The surface we are looking at runs from the target's N-terminal loop along a strand and around a turn, with a neighbouring strand on one side and a helix on the other. It belongs to a DUF4160 domain-containing protein from Bacteroidota, and the binder covering it is an antibody Fv. Every structure and binding outcome here is computed, not measured.

Here is the target: MPTLFILFGFKFMFYSNDHTPIHIHAVRGGVSAKFNVLPDVVLVENNGMKPAELKLVESIVEENKDIIIERWNTFFNGNK

And here is our starting binder: VH: QITLKESGPTLVKPTQTLTLTCTVSGFSLTSAEVHWIRQPPGKALEWLGVIYGIGGTNYNAAFMSRLTITKDNSKNQVVLTMNNMDPVDTATYYCARDSDDYVALGYWGQGTLVTVSS VL: DIQMTQSPSSLSASVGDRVTITCKASQDIDEFLAWYQQKPGKAPKLLIYDASKRHTGVPDRFSGSGYGTDFTFTISSLQPEDIATYFCQQYLGTSWTFGQGTKLEIK

The predicted pose of the binder on its target:
């Protein structure tokens, strides 16, 4: 699944089985979290991230919301 | 087995454009990011930039005006293009990949020396 | 950009010695620091990631520590094959930087 960017040691990625609402995965080592991006940034799955890590990755998703939406649309909804 | 290998010219003239190709094997370019790093003879490593699986890029600000990284996922190739080469750009050029579980650069190509000289 | 400063720039030590190299970041990078070994004519080899974790297959005489701005790399008992230049590298943000390197020689 493609990485959009890496920040603070986390890979921010789309998975192949992605459906609406628009969402993104933050992954580092053996831990991950999934956030819905629209209409608001909301944590929807947490696999082993600590509260401080979740707050950090949530803020990164919020700050990069526009590029995440743009990349989602290009990747899943774009023409060839 | 994950491998990366740099290829391209070993000698370019000042002002010319350098094009280097990193050919990868053992992984998909849609699932991993590839970095370019260079090292002038006897000097420190310099990070040049990265192309992500999605196709976005980030560049070292010192090089971004003349540096482009592109890729062809189907050919397993990542291409570095650097315009307006100067003798100070003489270096060994590496492509590298991060590990799956962490972002440090665990896989490196052997490197290719590019000499910029009249 | 985040600058990485290594100390010393070079050092000589005897086989069996404990060797310590430091790396200082110009701003807080948490634990997002790696250490690489580079032998002459070869590509760098990752030794330590996330400041203190050994990469797969790296001997346990190599270790790292630190958090924030001050980081230490240690070889507990220097071996002849450890002759190399060692680099730290930060990966906090989207722009990555290496330290200038430390050349290690055997007396």
């Amino acid at each position: 699944m493609p990485t959009l960017f890496i920040l603070f040691g986390f890979k921010f990625m789309f998975y192949s089985n992605d459906h609406t609402p628009i969402h993104i995965h933050a992954v580092r080592g053996g831990v991950s979290a999934k956030f819905n991006v629209l209409p608001d940034v909301v944590l929807v799955e947490n696999n082993g991230m600590k509260p401080a890590e979740l707050k950090l990755v949530e803020s990164i998703v919020e700050e990069n919301k526009d590029i995440i939406i743009e990349r989602w649309n290009t990747f899943f909804n774009g023409n060839k | 087995q994950i491998t990366l290998k740099e290829s391209g010219p070993t000698l370019v003239k000042p002002t010319q454009t350098l094009t280097l190709t990193c050919t990868v094997s053992g992984f998909s370019l849609t699932s991993a990011e590839v970095h370019w790093i260079r090292q002038p003879p006897g000097k420190a490593l310099e990070w040049l930039g990265v192309i992500y699986g999605i196709g976005g890029t980030n560049y070292n600000a010192a090089f971004m005006s003349r540096l482009t990284i592109t890729k062809d996922n189907s050919k397993n190739q990542v291409v570095l293009t650097m315009n307006n080469m100067d003798p100070v750009d003489t270096a060994t050029y590496y492509c590298a990949r991060d590990s799956d579980d962490y972002v440090a650069l665990g896989y490196w190509g052997q490197g290719t020396l590019v000499t910029v000289s009249s | 950009d985040i600058q990485m400063t290594q100390s010393p720039s070079s050092l000589s030590a005897s086989v069996g010695d404990r060797v310590t190299i430091t790396c200082k970041a110009s701003q807080d990078i948490d634990e997002f620091l790696a250490w690489y070994q580079q032998k002459p004519g070869k590509a760098p080899k990752l030794l330590i990631y996330d400041a203190s974790k050994r990469h797969t297959g790296v001997p346990d005489r190599f270790s790292g520590s630190g958090y924030g701005t001050d980081f230490t790399f240690t070889i507990s008992s220097l071996q002849p094959e450890d002759i190399a230049t060692y680099f730290c590298q930060q990966y906090l943000g989207t722009s990555w930087t290496f330290g200038q390197g430390t050349k290690l020689e055997i007396k």

Numbering runs sequentially along each chain, with no antibody scheme. Binder residues carry VH or VL, and unprefixed residues are the target's.

At the start, VH Y52 and VH I54 lie against the first strand, VH E33 and VH D98 pair with K11, and VL E31 and VL D50 pair with R28. VL F32 and VL L92 cover the turn around F8. Each variant is built on the running best and compared with it, and its mutations carry forward only if predicted binding improves.

## Variant 1: VH S31Y + G53W

We begin by enlarging two small residues. VH S31 grazes M1, and VH G53 grazes P2 and T3. The predicted status of this pair: affinity diminished versus the running best. The variant cannot be placed reliably on the target. Crowding is plausible, but we cannot say which mutation is responsible.

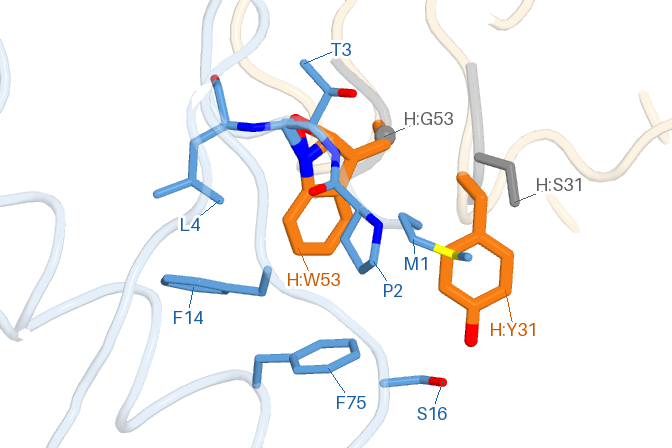
VH S31Y + G53W near M1, P2 and T3, with old side chains gray, new ones orange and target residues blue. Throughout, dashed lines are the polar contacts of just the one model drawn; the description keeps to bonds found in a majority of the models.

## Variant 2: VH G53S + VL F32A

VH G53 only skims P2 and T3, whereas VL F32 rests against F8, G9 and R28. If serine and alanine are engineered in here, the target is expected to find the binder a looser partner. No dependable pose emerges. Removing the ring may uncover the turn, though the serine could also contribute.

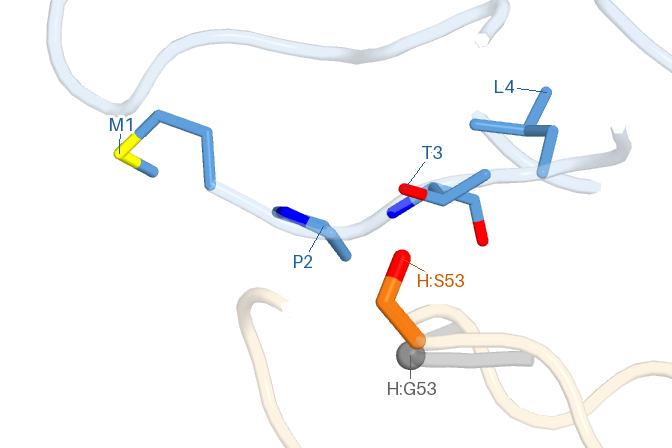
VH G53S laid onto the earlier pose, beside M1, P2, T3 and L4.

## Variant 3: VL F32Q

Now only the ring against F8, G9 and R28 changes, becoming a flexible, polar glutamine. There is reason to expect that this makes binding weaker. The pose is uncertain, but a reasonable inference is that, with its present neighbours, glutamine cannot make up for the lost aromatic surface.

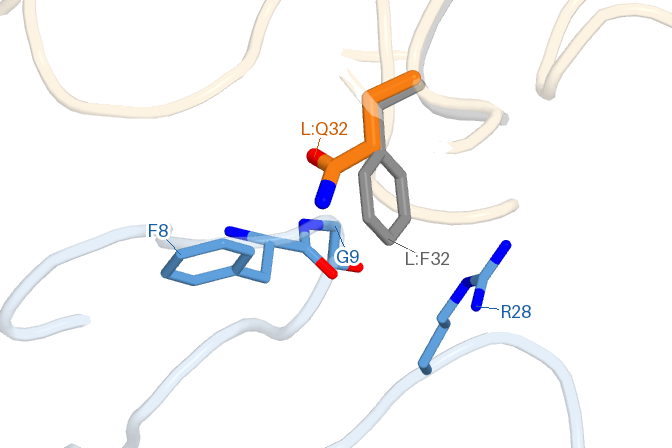
VL F32Q laid onto the earlier pose, beside F8, G9 and R28.

## Variant 4: VL D50E

VL D50 forms a salt bridge with R28, and glutamate lengthens it by one carbon. The computed consequence: preserved binding. The bridge remains, presumably because flexible side chains absorb the extra length. We keep the aspartate.

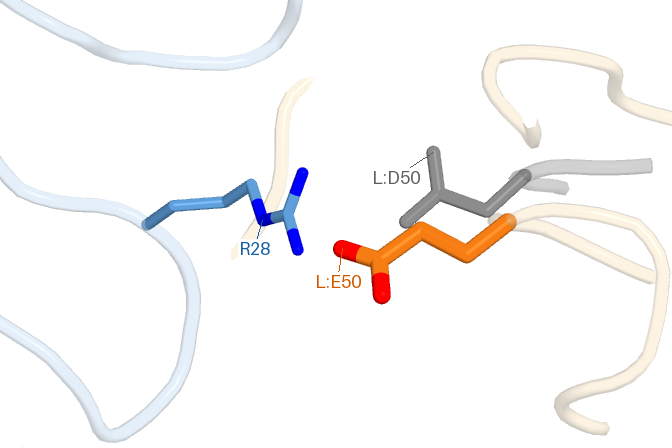
VL D50E beside the target's R28.

## Variant 5: VL F32Y

Here we add a hydroxyl to the ring covering F8, G9 and R28. Modelled binding under this mutation is preserved. Tyrosine keeps that packing and adds a hydrogen bond to the F8 backbone, which may only repay the cost of taking the hydroxyl out of water. The start remains our running best.

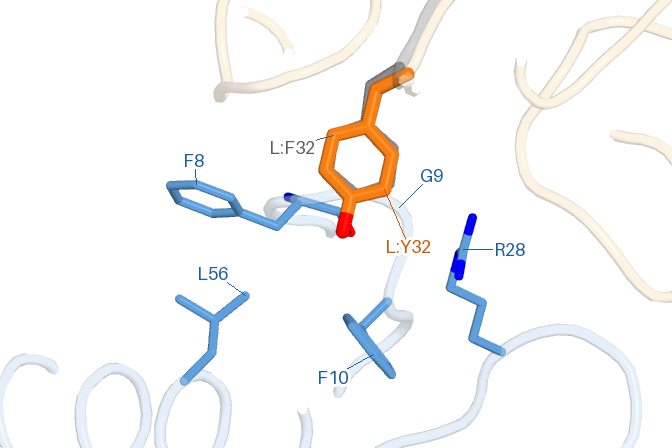
VL F32Y with F8, G9, F10, R28 and L56.

## Variant 6: VH Y52N + G53D

VH Y52 lies across T3, L4, F5 and I6, while VH G53 brushes P2 and T3. Here is the call for asparagine and aspartate: predicted binding is down. We have no trustworthy pose to inspect. The cost could come from losing the broad ring, from pushing a charge against the target, or both.

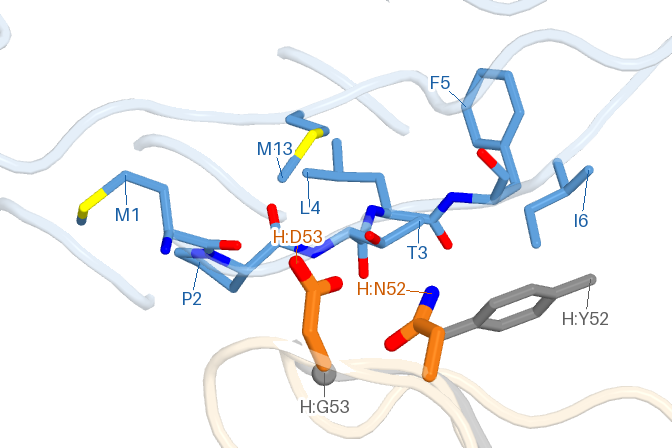
VH Y52N + G53D laid onto the earlier pose, along target residues M1 through I6.

## Variant 7: VH T30I + D100G

VH T30 just reaches M1 and P2, and VH D100 hydrogen-bonds to K11 through its own backbone. The predicted status: affinity improved over the running best, so both mutations carry forward.

VH I30 now sits against P2, VH G100 keeps the backbone bond, and VH E33 gains packing against K11. Isoleucine plausibly suits proline's nonpolar ring, and glycine may let its loop relax, but we cannot divide the credit.

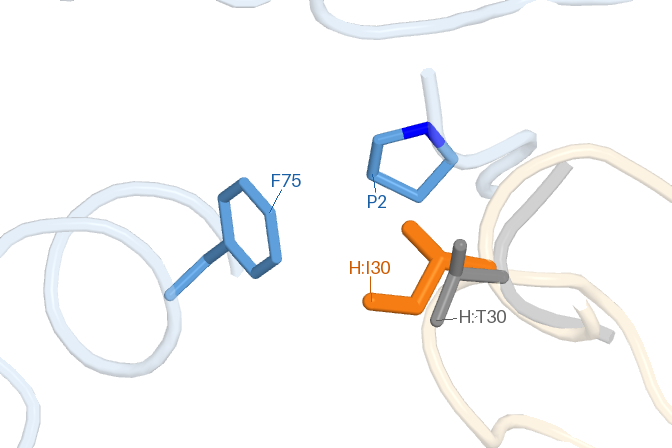
VH T30I beside P2 and F75.

## Variant 8: VH I30T + VL F32Q

We return the isoleucine on P2 to threonine and replace the ring on F8, G9 and R28 with glutamine. With these changes, the target is predicted to find the binder a far looser partner. No reliable placement is found. Giving up nonpolar contact at two separate patches probably compounds the cost.

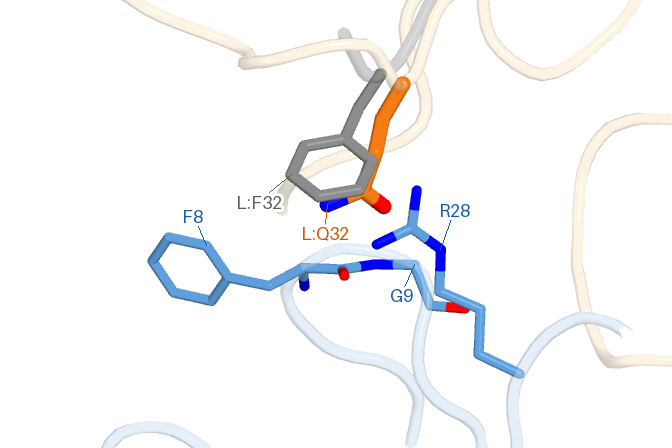
VL F32Q laid onto the earlier pose, with F8, G9 and R28.

## Variant 9: VH I54F + VL F32Y

VH I54 nestles among P2, T3, L4, F14, R71 and F75, and VL F32 covers F8, G9 and R28. There is reason to expect that this pair weakens binding.

VH F54 keeps its backbone bond to T3 but stops packing against T3 and F14, and VH G53 loses a backbone bond to T3. VL Y32 again bonds to F8, and VH D101 gains contact with G29. Because the tyrosine alone is neutral in variant 5, suspicion falls on phenylalanine, whose flat ring may fit less well than branched isoleucine.

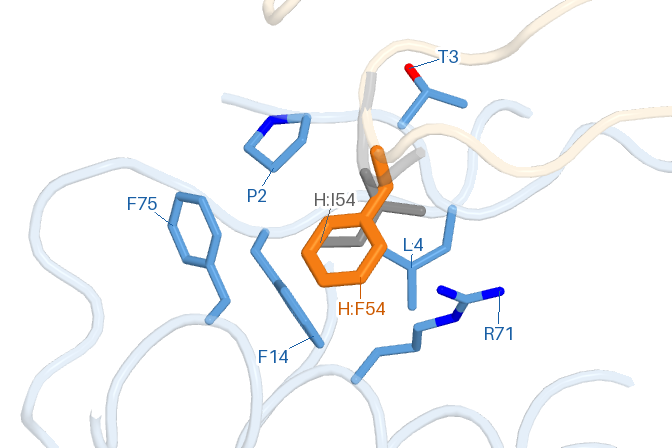
VH I54F among P2, T3, L4, F14, R71 and F75.

## Variant 10: VL Y91L

VL Y91 makes only glancing contact with G9. The expected consequence of leucine here: preserved binding. Leucine is just as peripheral, suggesting that this side chain contributes little. Elsewhere, VH D101 gains packing with G29 while VH E33 loses it with K11. The tyrosine stays.

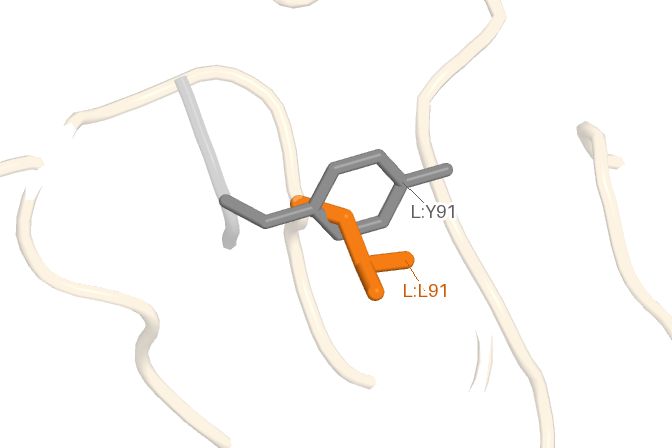
VL Y91L, with no target residue close enough to be drawn.

## Variant 11: VH G56D

VH G56 sits at the fringe of R71, on the target's helix. With aspartate here, modelled binding is improved, and we have a new running best. The carboxylate forms a salt bridge with R71. That is the likely source of the gain, since it engages a nearby positive charge without costing another contact.

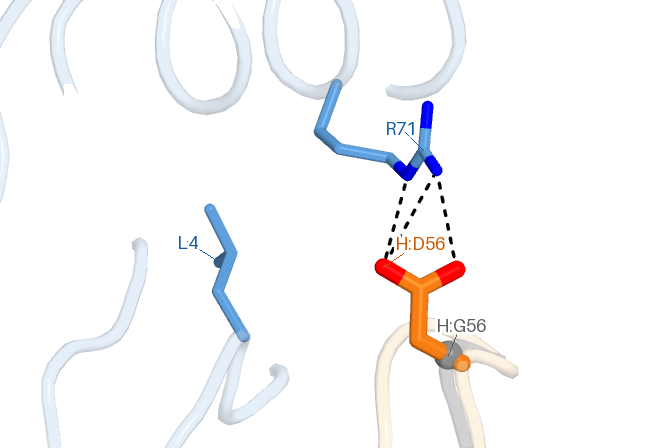
VH G56D beside L4 and R71.

## Variant 12: VL D50R

Next we reverse the charge of VL D50, a salt-bridge partner of R28. Here is the call: predicted binding is sharply down. The variant has no well-defined pose. Since glutamate is tolerated here, the likely trouble is repulsion between the new arginine and the target's.

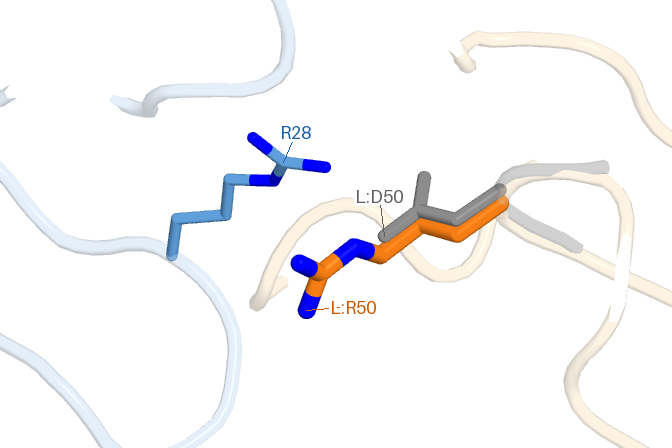
VL D50R laid onto the earlier pose, beside R28.

## Variant 13: VH V103R + VL F32Q

VH V103 is tucked against I6, G9 and K11, and VL F32 against F8, G9 and R28. The predicted status of this pair: affinity greatly diminished versus the running best. We cannot read new contacts with confidence. A long, positive side chain seems ill suited beside K11, but the glutamine is already costly alone, so the arginine's share is unknown.

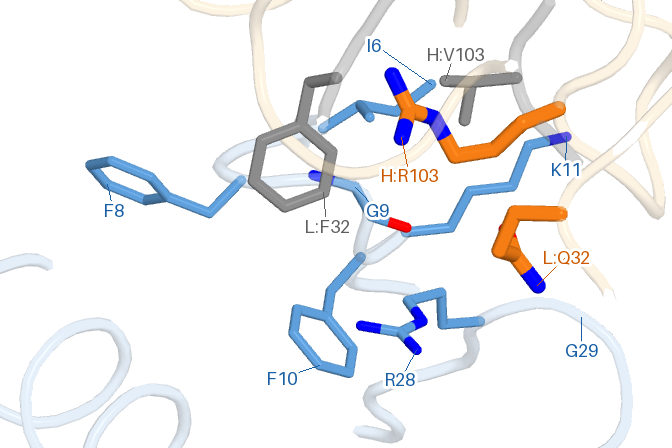
VH V103R + VL F32Q around I6, F8, G9, K11 and R28.

## Variant 14: VH Y102T

VH Y102 makes no lasting contact with the target. If threonine takes its place, the target is expected to find the binder a tighter partner, so this mutation carries forward.

Threonine makes no lasting contact either. VH I30 gains packing against F75, while the backbone bonds from VH G100 to K11 and from VH D101 to G29 disappear. The loop may settle differently, but these contacts do not explain the gain.

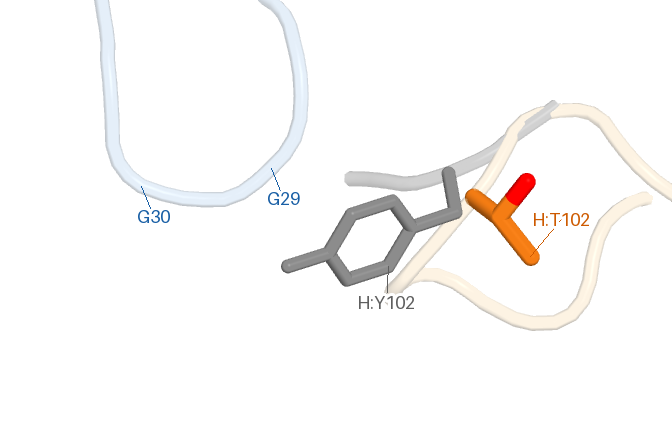
VH Y102T near the target's G29 and G30.

## Variant 15: VL L92G + G93S

VL L92 holds F8 by both packing and a backbone hydrogen bond, and VL G93 skims I6 and L7. There is reason to expect that these mutations make binding weaker.

Both new residues merely graze F8. VH E33 gains a hydrogen bond to T3, but VH I30 loses its packing against P2. Releasing F8 is a plausible cause, although neither mutation is tested alone.

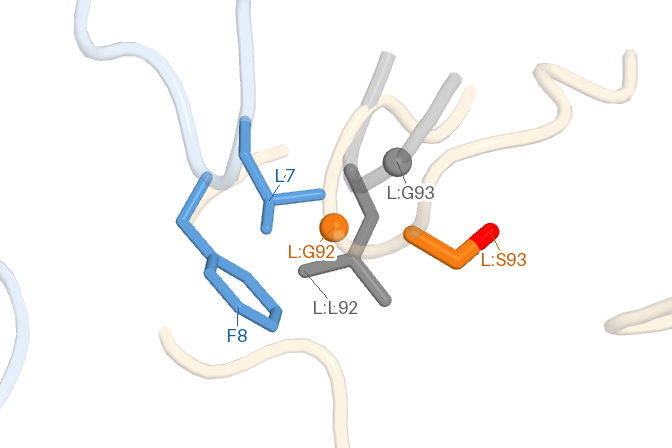
VL L92G + G93S beside L7 and F8.

## Variant 16: VL F32Q + L92F

VL F32 lies against F8, G9 and R28, and VL L92 both touches F8 and bonds to its backbone. The computed consequence of changing them together: strengthened binding. This becomes the running best.

VL F92 keeps the packing and backbone bond with F8, while VL Q32 covers G9 and R28. VL D30 replaces VL D50 as a partner for R28, and VL Y91 gains a backbone bond to G9. VH E33 bonds to T3, and VH V103 leaves G9.

Recall that this glutamine is unfavourable in the earlier variants, all with VL L92. Perhaps a ring at VL 92 takes over the job of covering F8, making the slimmer glutamine a suitable neighbour.

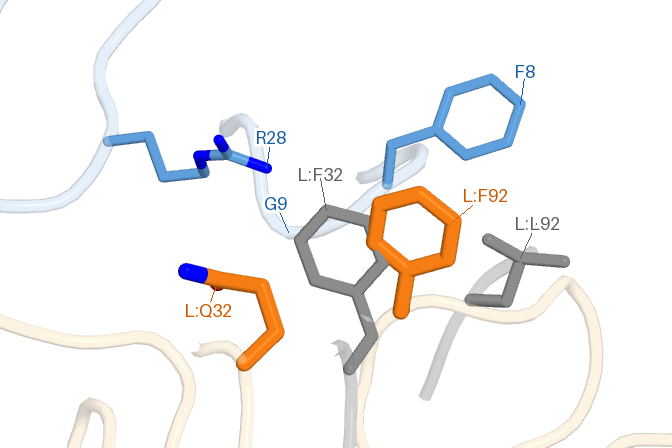
VL F32Q + L92F with F8, G9 and R28.

## Variant 17: VH G53L + VL F92Y

VH G53 bonds backbone to backbone with T3, and VL F92 holds F8. Under leucine and tyrosine, predicted binding is severely impaired.

VL Y92 keeps the F8 contacts. VH L53 presses on P2 but loses the T3 bond, VH I30 comes away from P2 and F75, and VH I54 leaves P2, although VH Y52 gains a bond to the I6 backbone. This suggests that leucine displaces its neighbours, but we cannot exclude a cost from the tyrosine.

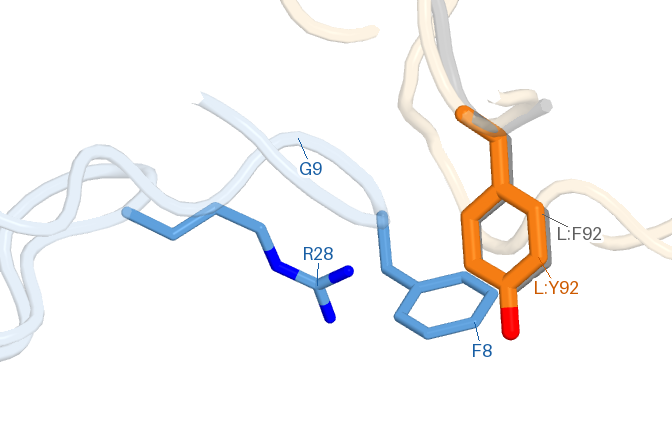
VL F92Y beside F8, G9 and R28.

## Variant 18: VL Q32Y

VL Q32 rests on G9 and R28, and tyrosine puts a ring back there. Here is the call: computed binding is far down.

Tyrosine covers F8, G9 and R28 and bonds to the F8 backbone. R28 switches from VL D30 back to VL D50, VH D101 regains its bond to G29, and VH V103 returns to G9. These contacts do not explain so large a loss. Since tyrosine is tolerated alongside VL L92, it may be competing with VL F92 for room around F8.

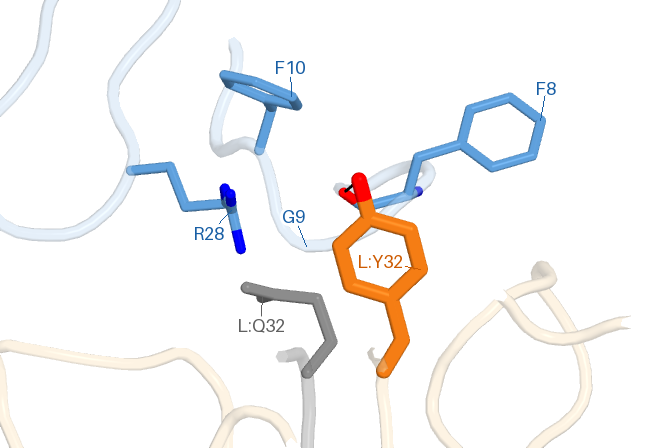
VL Q32Y with F8, G9, F10 and R28.

## The design and its target

The overall best is variant 16, carrying VH T30I + G56D + D100G + Y102T and VL F32Q + L92F. It is predicted to bind far better than the start, and its interface is modelled with confidence.

Here is its sequence: VH: QITLKESGPTLVKPTQTLTLTCTVSGFSLISAEVHWIRQPPGKALEWLGVIYGIGDTNYNAAFMSRLTITKDNSKNQVVLTMNNMDPVDTATYYCARDSGDTVALGYWGQGTLVTVSS VL: DIQMTQSPSSLSASVGDRVTITCKASQDIDEQLAWYQQKPGKAPKLLIYDASKRHTGVPDRFSGSGYGTDFTFTISSLQPEDIATYFCQQYFGTSWTFGQGTKLEIK

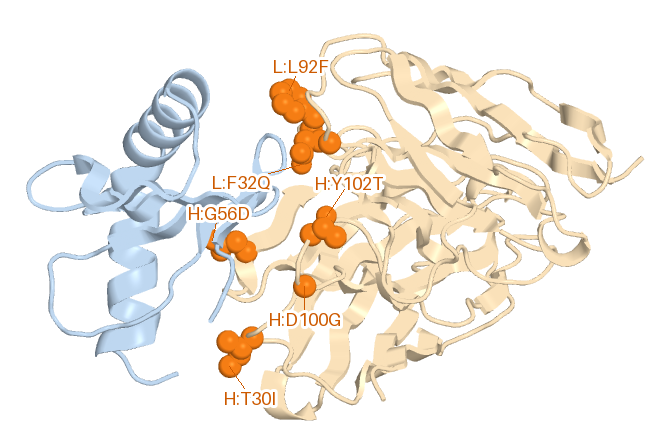
The final complex, with the target pale blue, the binder pale orange and side chains that differ from the start as orange spheres.

So what does this target want? Along the first strand and the helix, the predictions favour nonpolar cover: an aromatic at VH 52 and branched side chains at VH 54 and probably VH 30. They also favour glycine at VH 53, close against the T3 backbone. Every variant replacing it fares worse, though each has a second mutation.

For the target's positive charges, the favoured design supplies acids: VH E33 and VH D98 for K11, VH D56 for R71, and VL D30 and VL E31 for R28. It keeps a compact valine at VH 103 against I6 and K11, and has threonine in place of tyrosine at VH 102.

At the F8 turn, the predictions favour backbone hydrogen bonds from VL 91 and VL 92, and one ring between VL 32 and VL 92, best as VL F92 beside VL Q32. They argue against leaving both positions without a ring or pairing VL Y32 with VL F92. Elsewhere, they suggest avoiding extra bulk at VH 53 and VH 54, and positive charge facing R28 or, less certainly, K11.